The target is a PAS domain S-box protein from Sulfurimonas: MEHDNHFEFSANSSKDGIWSYDILKQEFNLSKEWKKRLGFAQDEKLGYFDYLGLIPDENRFDHHNAMHDVLENHSGELEYVHFTIQYPLITKSGEELEIEDIGNIFFNDDKKPVKIAGFHRDITNR

The starting binder is a 113-residue nanobody (VHH): QVQLQESGGGLVQAGGSLRLSCAASGNISSLKDLGWYRQAPGKEREFVAAISDRGSTFYADSVKGRFTISRDNAKNTVYLQMNSLKPEDTAVYYCASAFEPYWGQGTQVTVSS

A model of the two together, with the target as the first chain:
């Protein structure tokens, strides 16, 4: 669990949209290459809601609720829970993408969620 | 961990206004994004409005032009100004950070015709 630094290191060297969220600190991290693809400056600091704002309104709540349902209903036999979600996304320049969001939610010894880490994969032409 | 408390709901006639407050306490340096959500009886919770760490604002199409989200950093409080209220706005309103594991009690807004 504490070894998720490898995800963050790989994100800096990867083409995939590697992302993480520190739940306790409320800190969203998105790889620099993916930020640029979405239309943000590479050094621009983003909140999760800046990303969520790229999802069309009719799909935005479904994505957010799916993540909250996982967090609310997990009572913690497992150290992590895997998720896969797909949703449309419109970049700041207006490019329409389909995103596959794949990742894990990690829990501490007290069975509280502490971190989310995953990949945003562009699947538009699949 | 940040604790959030909603207030400001009530009963109002259609066309009226209310201002909701979301007061945060705890580790304020970790407060990045706040959103407002609502849930009407028998419906799924839906997004209403959000303000990002950078101050960008986002609104559901159903509330654009009527609702305004704002932040007062000195008071560590986020507001939702709701104007031109409609009966369809009747719901329990919740504020939350991204990925908050628990929803609070919320604040009831009831709009009569």
């Amino acid at each position: 669990m504490e070894h998720d630094n490898h995800f963050e290191f790989s994100a800096n060297s990867s083409k995939d949209g590697i992302w993480s969220y520190d739940i306790l600190k409320q800190e969203f991290n998105l790889s620099k290459e993916w930020k640029k693809r979405l239309g943000f400056a590479q050094d621009e600091k983003l909140g999760y809601f800046d990303y969520l704002g790229l999802i069309p309104d009719e799909n935005r709540f479904d994505h957010h609720n799916a993540m909250h349902d996982v967090l609310e209903n997990h009572s913690g036999e497992l150290e992590y829970v895997h998720f896969t979600i797909q949703y449309p996304l419109i970049t700041k320049s207006g490019e329409e993408l389909e995103i596959e969001d794949i990742g894990n939610i990690f829990f501490n010894d007290d069975k509280k969620p502490v971190k989310i880490a995953g990949f945003h994969r562009d699947i538009t032409n699949r | 961990q940040v604790q959030l408390q909603e207030s400001g709901g009530g009963l109002v006639q259609a066309g009226g206004s209310l201002r909701l407050s979301c007061a945060a306490s705890g580790n304020i340096s970790s407060l990045k994004d706040l959103g407002w959500y609502r849930q009407a009886p028998g419906k799924e919770r839906e997004f209403v409005a959000a303000i990002s760490d950078r101050g960008s604002t986002f609104y559901a199409d159903s509330v654009k032009g009527r609702f305004t989200i704002s932040r007062d950093n000195a008071k560590n409080t986020v507001y939702l100004q709701m104007n031109s209220l409609k009966p369809e706005d009747t719901a329990v309103y919740y504020c939350a950070s991204a990925f908050e594991p628990y929803w609070g009690q919320g604040t009831q807004v009831t709009v009569s015709s």

Residues are numbered sequentially along each chain, not by an antibody scheme. At the outset, the binder's CDR1 and CDR2 loops meet a target helix bearing Tyr48, Phe49 and Asp50. In CDR3, Phe99 rests against a largely hydrophobic target patch of Tyr21, Tyr48, Met67, Leu71 and Ile116.

All structures and binding effects here are computed, and experiments might show otherwise. Each trial makes swaps in the best binder so far, the incumbent.

## Trial 1: D33S

Asp33 in CDR1 lies against target Gly47 and Phe49 and hydrogen-bonds to the backbone of Tyr48 and Phe49. Engineered into the starting binder, D33S is predicted to loosen binding greatly. The variant has no reliable bound arrangement. Serine is probably too short to replace the carboxylate's backbone bonds.

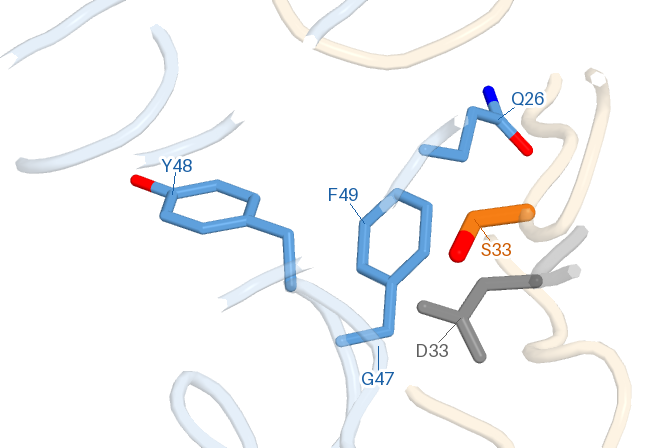
D33S beside target Gln26, Gly47, Tyr48 and Phe49, with the old side chain gray, the new one orange and target residues blue. These views use one predicted model apiece and draw its polar contacts as dashes; the text follows the consensus of the predictions, so the two can differ.

## Trial 2: R54L

Arg54 in CDR2 forms a salt bridge with target Glu44 but lies near the like-charged Lys92. Swap in R54L and the design ends up a stronger predicted binder, becoming the incumbent. Leu54 nestles against target Phe40, Leu46 and Asp50, and its backbone bonds to Asp50. Hydrophobic contact and relief from repulsion apparently outweigh the salt bridge.

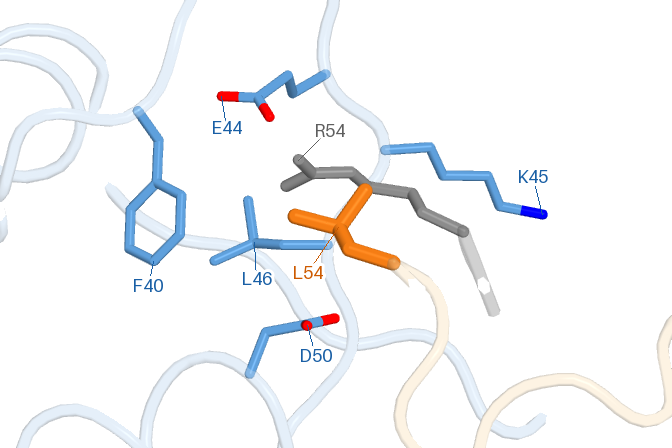
R54L among target Phe40, Glu44, Leu46 and Asp50.

## Trial 3: S56N

Ser56 in CDR2 grazes target Asp50. With S56N introduced, predicted affinity holds about steady, and the incumbent stays. Asn56 hydrogen-bonds to Asp50, perhaps merely replacing bonds to water.

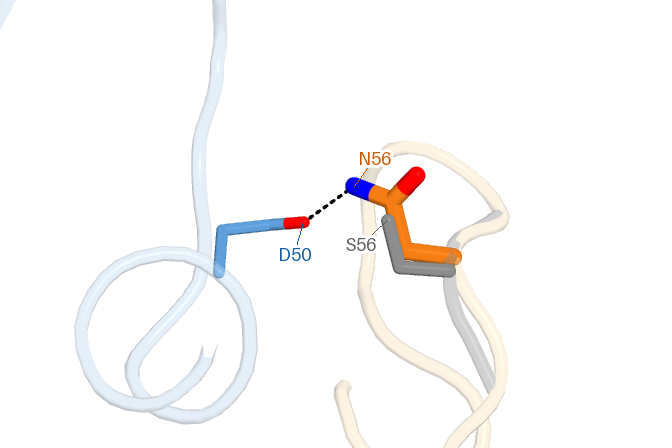
S56N beside target Asp50.

## Trial 4: F58V

Phe58 in CDR2 covers target Phe49, Gly53 and Arg60. For F58V, the predicted outcome is a large loss of affinity. Val58 reaches only Gly53, and binder Asp33 loses its bond to the target's Phe49 backbone. In this pose, the smaller side chain probably leaves a gap.

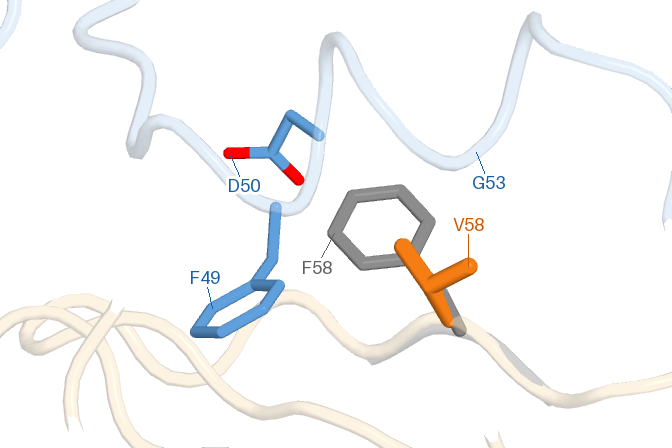
F58V near target Phe49, Asp50 and Gly53, with the old binder laid onto the new pose.

## Trial 5: K32N

Lys32 in CDR1 has no lasting target contact in the incumbent. Computed affinity after K32N stands roughly level, and the swap is not kept. Asn32 also lacks a steady partner, which may explain the indifference.

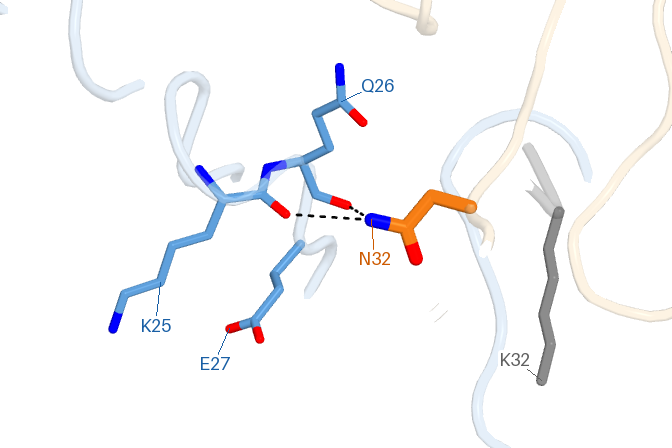
K32N near target Lys25, Gln26 and Glu27.

## Trial 6: S30G+S56H+E100G

Binder Ser30 brushes target Gln26, Ser56 brushes Asp50, and Glu100 skims Gln26 and His68. Set against the incumbent, the variant is a much weaker predicted binder. The new residues also make only glancing contacts, while binder Arg45 loses its salt bridge to target Glu72 and binder Leu54 leaves target Leu46. These indirect losses may matter, but no single swap can be blamed.

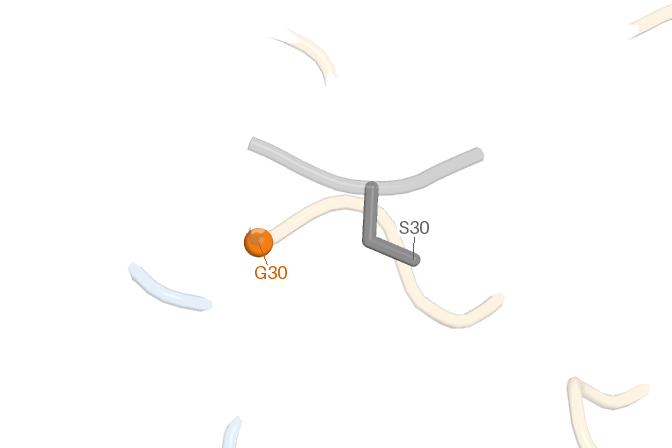
S30G, with no target residue close enough to draw.

## Trial 7: I28T+F58V+P101A

Ile28 in CDR1 has no steady partner, Phe58 covers target Phe49, Gly53 and Arg60, and Pro101 in CDR3 meets target Ile23 and Pro113. Engineered together, the swaps are predicted to tighten binding, and all three carry forward.

The pose shifts, placing Val58 against target Phe49, Leu52 and Arg60. Ala101 retains Ile23, Thr28 remains free, and binder Ser30 and Lys32 gain contacts. The shift may let valine fit where it alone did not, though the contribution of each swap is unresolved.

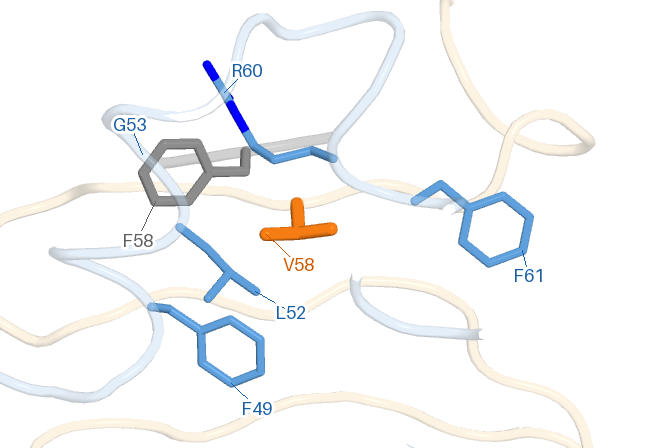
F58V among target Phe49, Leu52, Gly53, Arg60 and Phe61.

## Trial 8: K32E

Binder Lys32 now lies along target Lys45, Leu46 and Gly47. Swap in K32E and predicted binding ends up far weaker. Glu32 gains a salt bridge to Lys45 but gives up Leu46. The contacts do not readily explain so large a loss.

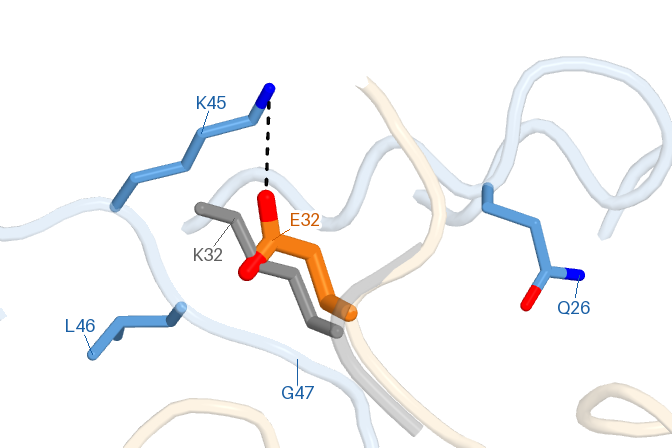
K32E beside target Gln26, Lys45, Leu46 and Gly47.

## Trial 9: K32N+L54R+V58L

Binder Lys32 touches target Lys45 through Gly47, Leu54 now touches Glu44 and Asp50, and Val58 meets Phe49, Leu52 and Arg60. With these swaps introduced, modelled affinity falls sharply. Asn32 makes only faint contacts, Arg54 keeps just Glu44, and Leu58 just Arg60. Thinner packing across all three positions is a plausible cause.

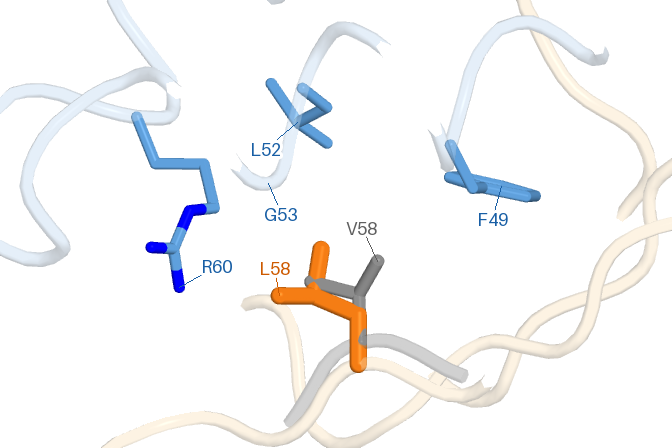
V58L near target Phe49, Leu52, Gly53 and Arg60, with the old binder laid onto the new pose.

## Trial 10: S56N+V58L+A101P

Binder Ser56 hydrogen-bonds to target Asp50, Val58 meets Phe49, Leu52 and Arg60, and Ala101 touches Ile23. The predicted outcome is a loss of affinity. The pose shifts: Asn56 only grazes Asp50, Leu58 trades Phe49 for Gly53, and Pro101 meets target Pro113. Several CDR1 contacts disappear, suggesting a poorer overall fit.

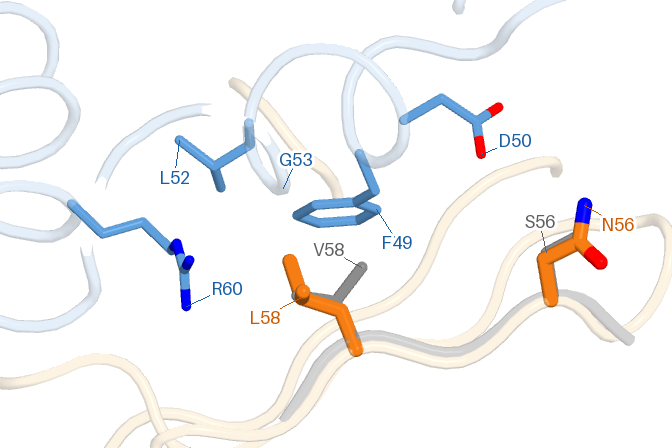
V58L and S56N near target Phe49, Asp50, Leu52 and Arg60, with the old binder laid onto the new pose.

## Trial 11: S97N

Ser97 in CDR3 lightly touches target Gln26. Predicted affinity after S97N stands far below the incumbent's. Asn97 touches Gln26 just as lightly, so local contacts offer no explanation. Neighboring CDR3 residues gain packing while binder Ser30, Val58 and Lys64 lose contacts, so the larger side chain may disturb how the binder sits.

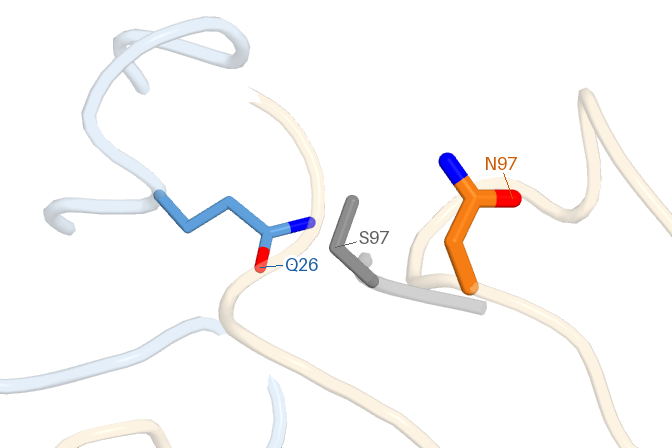
S97N beside target Gln26.

## Trial 12: L31G+S52Y+Y102F

Leu31 in CDR1 rests on target Gln26. Ser52 in CDR2 touches target Phe49 and bonds to Asp50, while Tyr102 in CDR3 bonds to the target's Leu24 backbone. Set against the incumbent, the variant is predicted to bind far more weakly. Gly31 loses contact, and Tyr52 and Phe102 pack against the target without those hydrogen bonds. The added packing apparently fails to repay the combined losses.

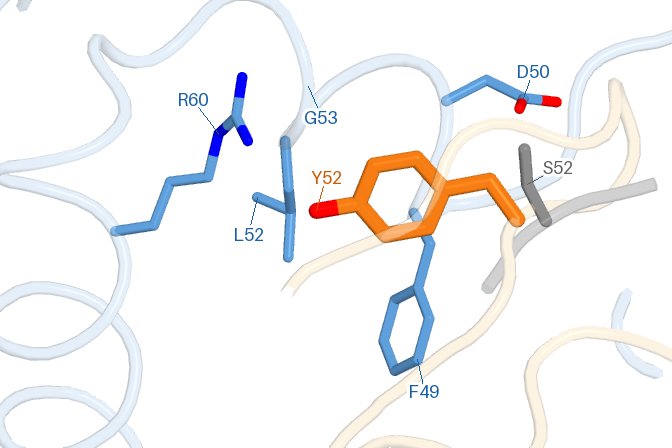
S52Y among target Phe49, Asp50, Leu52 and Gly53.

## Trial 13: L31N+S52G+S56Q

Binder Leu31 rests on target Gln26, Ser52 touches Phe49, and both serines bond to Asp50. Engineered into the incumbent, these swaps roughly preserve predicted binding and are not kept. Asn31 and Gly52 make only light contacts, while Gln56 meets target Asp50 and Gly53 and bonds to Asp50 through its backbone. Binder Asp33 gains hydrogen bonds as Lys32 loses packing, so the effects may cancel.

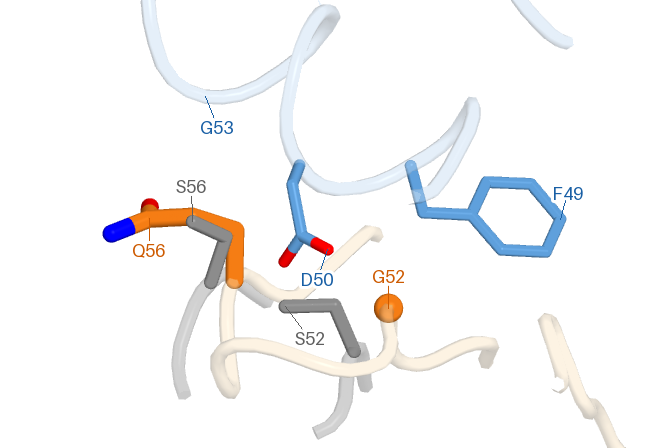
S56Q and S52G beside target Phe49, Asp50 and Gly53.

## Trial 14: S52G

Binder Ser52 sits against target Phe49 and bonds to Asp50. Swap in S52G alone and the design ends up a stronger predicted binder, becoming the incumbent. Gly52 scarcely touches either residue, but the backbone of binder Asp53 now bonds to target Asp50, Leu54 reaches Phe40, and Asp33 bonds to Tyr21. Removing the side chain probably lets CDR2 settle around Asp50, a benefit the accompanying swaps may have masked in trial 13.

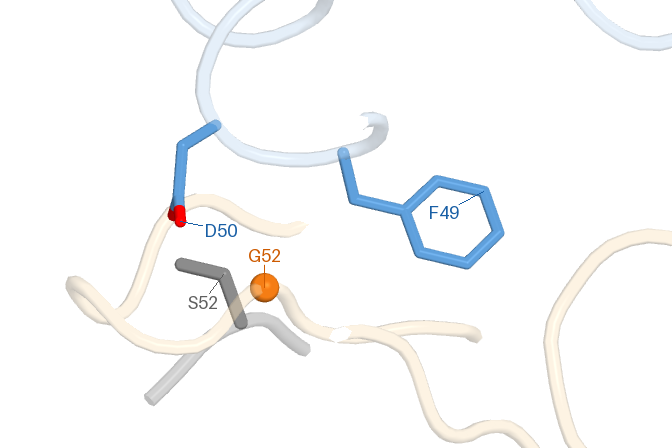
S52G beside target Phe49 and Asp50.

## Trial 15: G52S+L54R+V58F

Binder Gly52 skims target Phe49 and Asp50, Leu54 meets Phe40, Leu46 and Asp50, and Val58 meets Leu52 and Arg60. With the starting residues restored, computed affinity falls steeply. Ser52 and Phe58 add contacts, and Arg54 again pairs with target Glu44 near Lys92. However, the backbone of binder residues 53 to 56 loses its bonds to Asp50, which likely outweighs these gains.

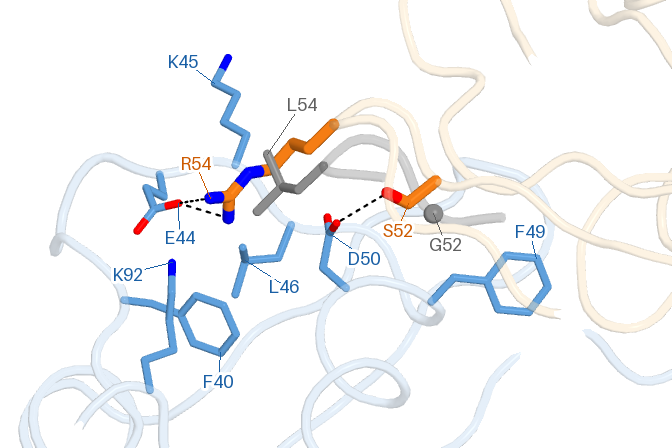
L54R and G52S among target Phe40, Glu44, Leu46, Phe49, Asp50 and Lys92.

## Trial 16: D33W+S56D+V58I

Binder Asp33 bonds to target Tyr21, Gln26 and the backbone of Tyr48 and Phe49. Binder Ser56 engages target Asp50, and Val58 meets Leu52 and Arg60. The predicted outcome is a large loss of affinity, and no dependable pose emerges. Losing Asp33 is a likely contributor, given trial 1, though Asp56 might also repel target Asp50.

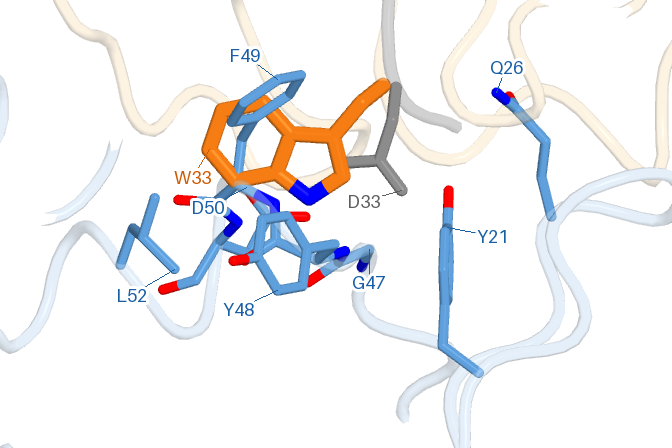
D33W near target Tyr21, Gln26, Tyr48 and Phe49, with the variant laid onto the earlier design's pose.

## The resulting design

The best design carries I28T+S52G+R54L+F58V+P101A. It has a confidently modelled interface and is predicted to bind far better than the start.

Its sequence is: QVQLQESGGGLVQAGGSLRLSCAASGNTSSLKDLGWYRQAPGKEREFVAAIGDLGSTVYADSVKGRFTISRDNAKNTVYLQMNSLKPEDTAVYYCASAFEAYWGQGTQVTVSS

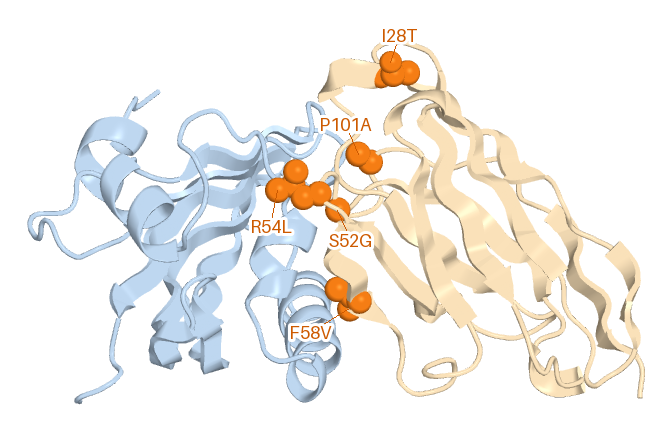
The whole final complex, with the target pale blue, the binder pale orange and side chains that differ from the start as orange spheres.

## What the target wants

The predictions favor aspartate at binder position 33, bonded to the backbone of target Tyr48 and Phe49. They also favor a CDR2 that offers its own backbone to target Asp50, with glycine at 52 and hydrophobic leucine at 54. Valine at 58 is favored only alongside I28T+P101A, in the shifted pose. The binder's aromatic Phe99 and framework Phe47 cover the target's Tyr21 patch and Phe61 respectively, although neither is tested by a swap.

The predictions argue against replacing binder Asp33, and against arginine at 54, glutamate at 32 or asparagine at 97. On this surface, an extra salt bridge or side-chain hydrogen bond appears to count for less than close loop fit and backbone hydrogen bonding.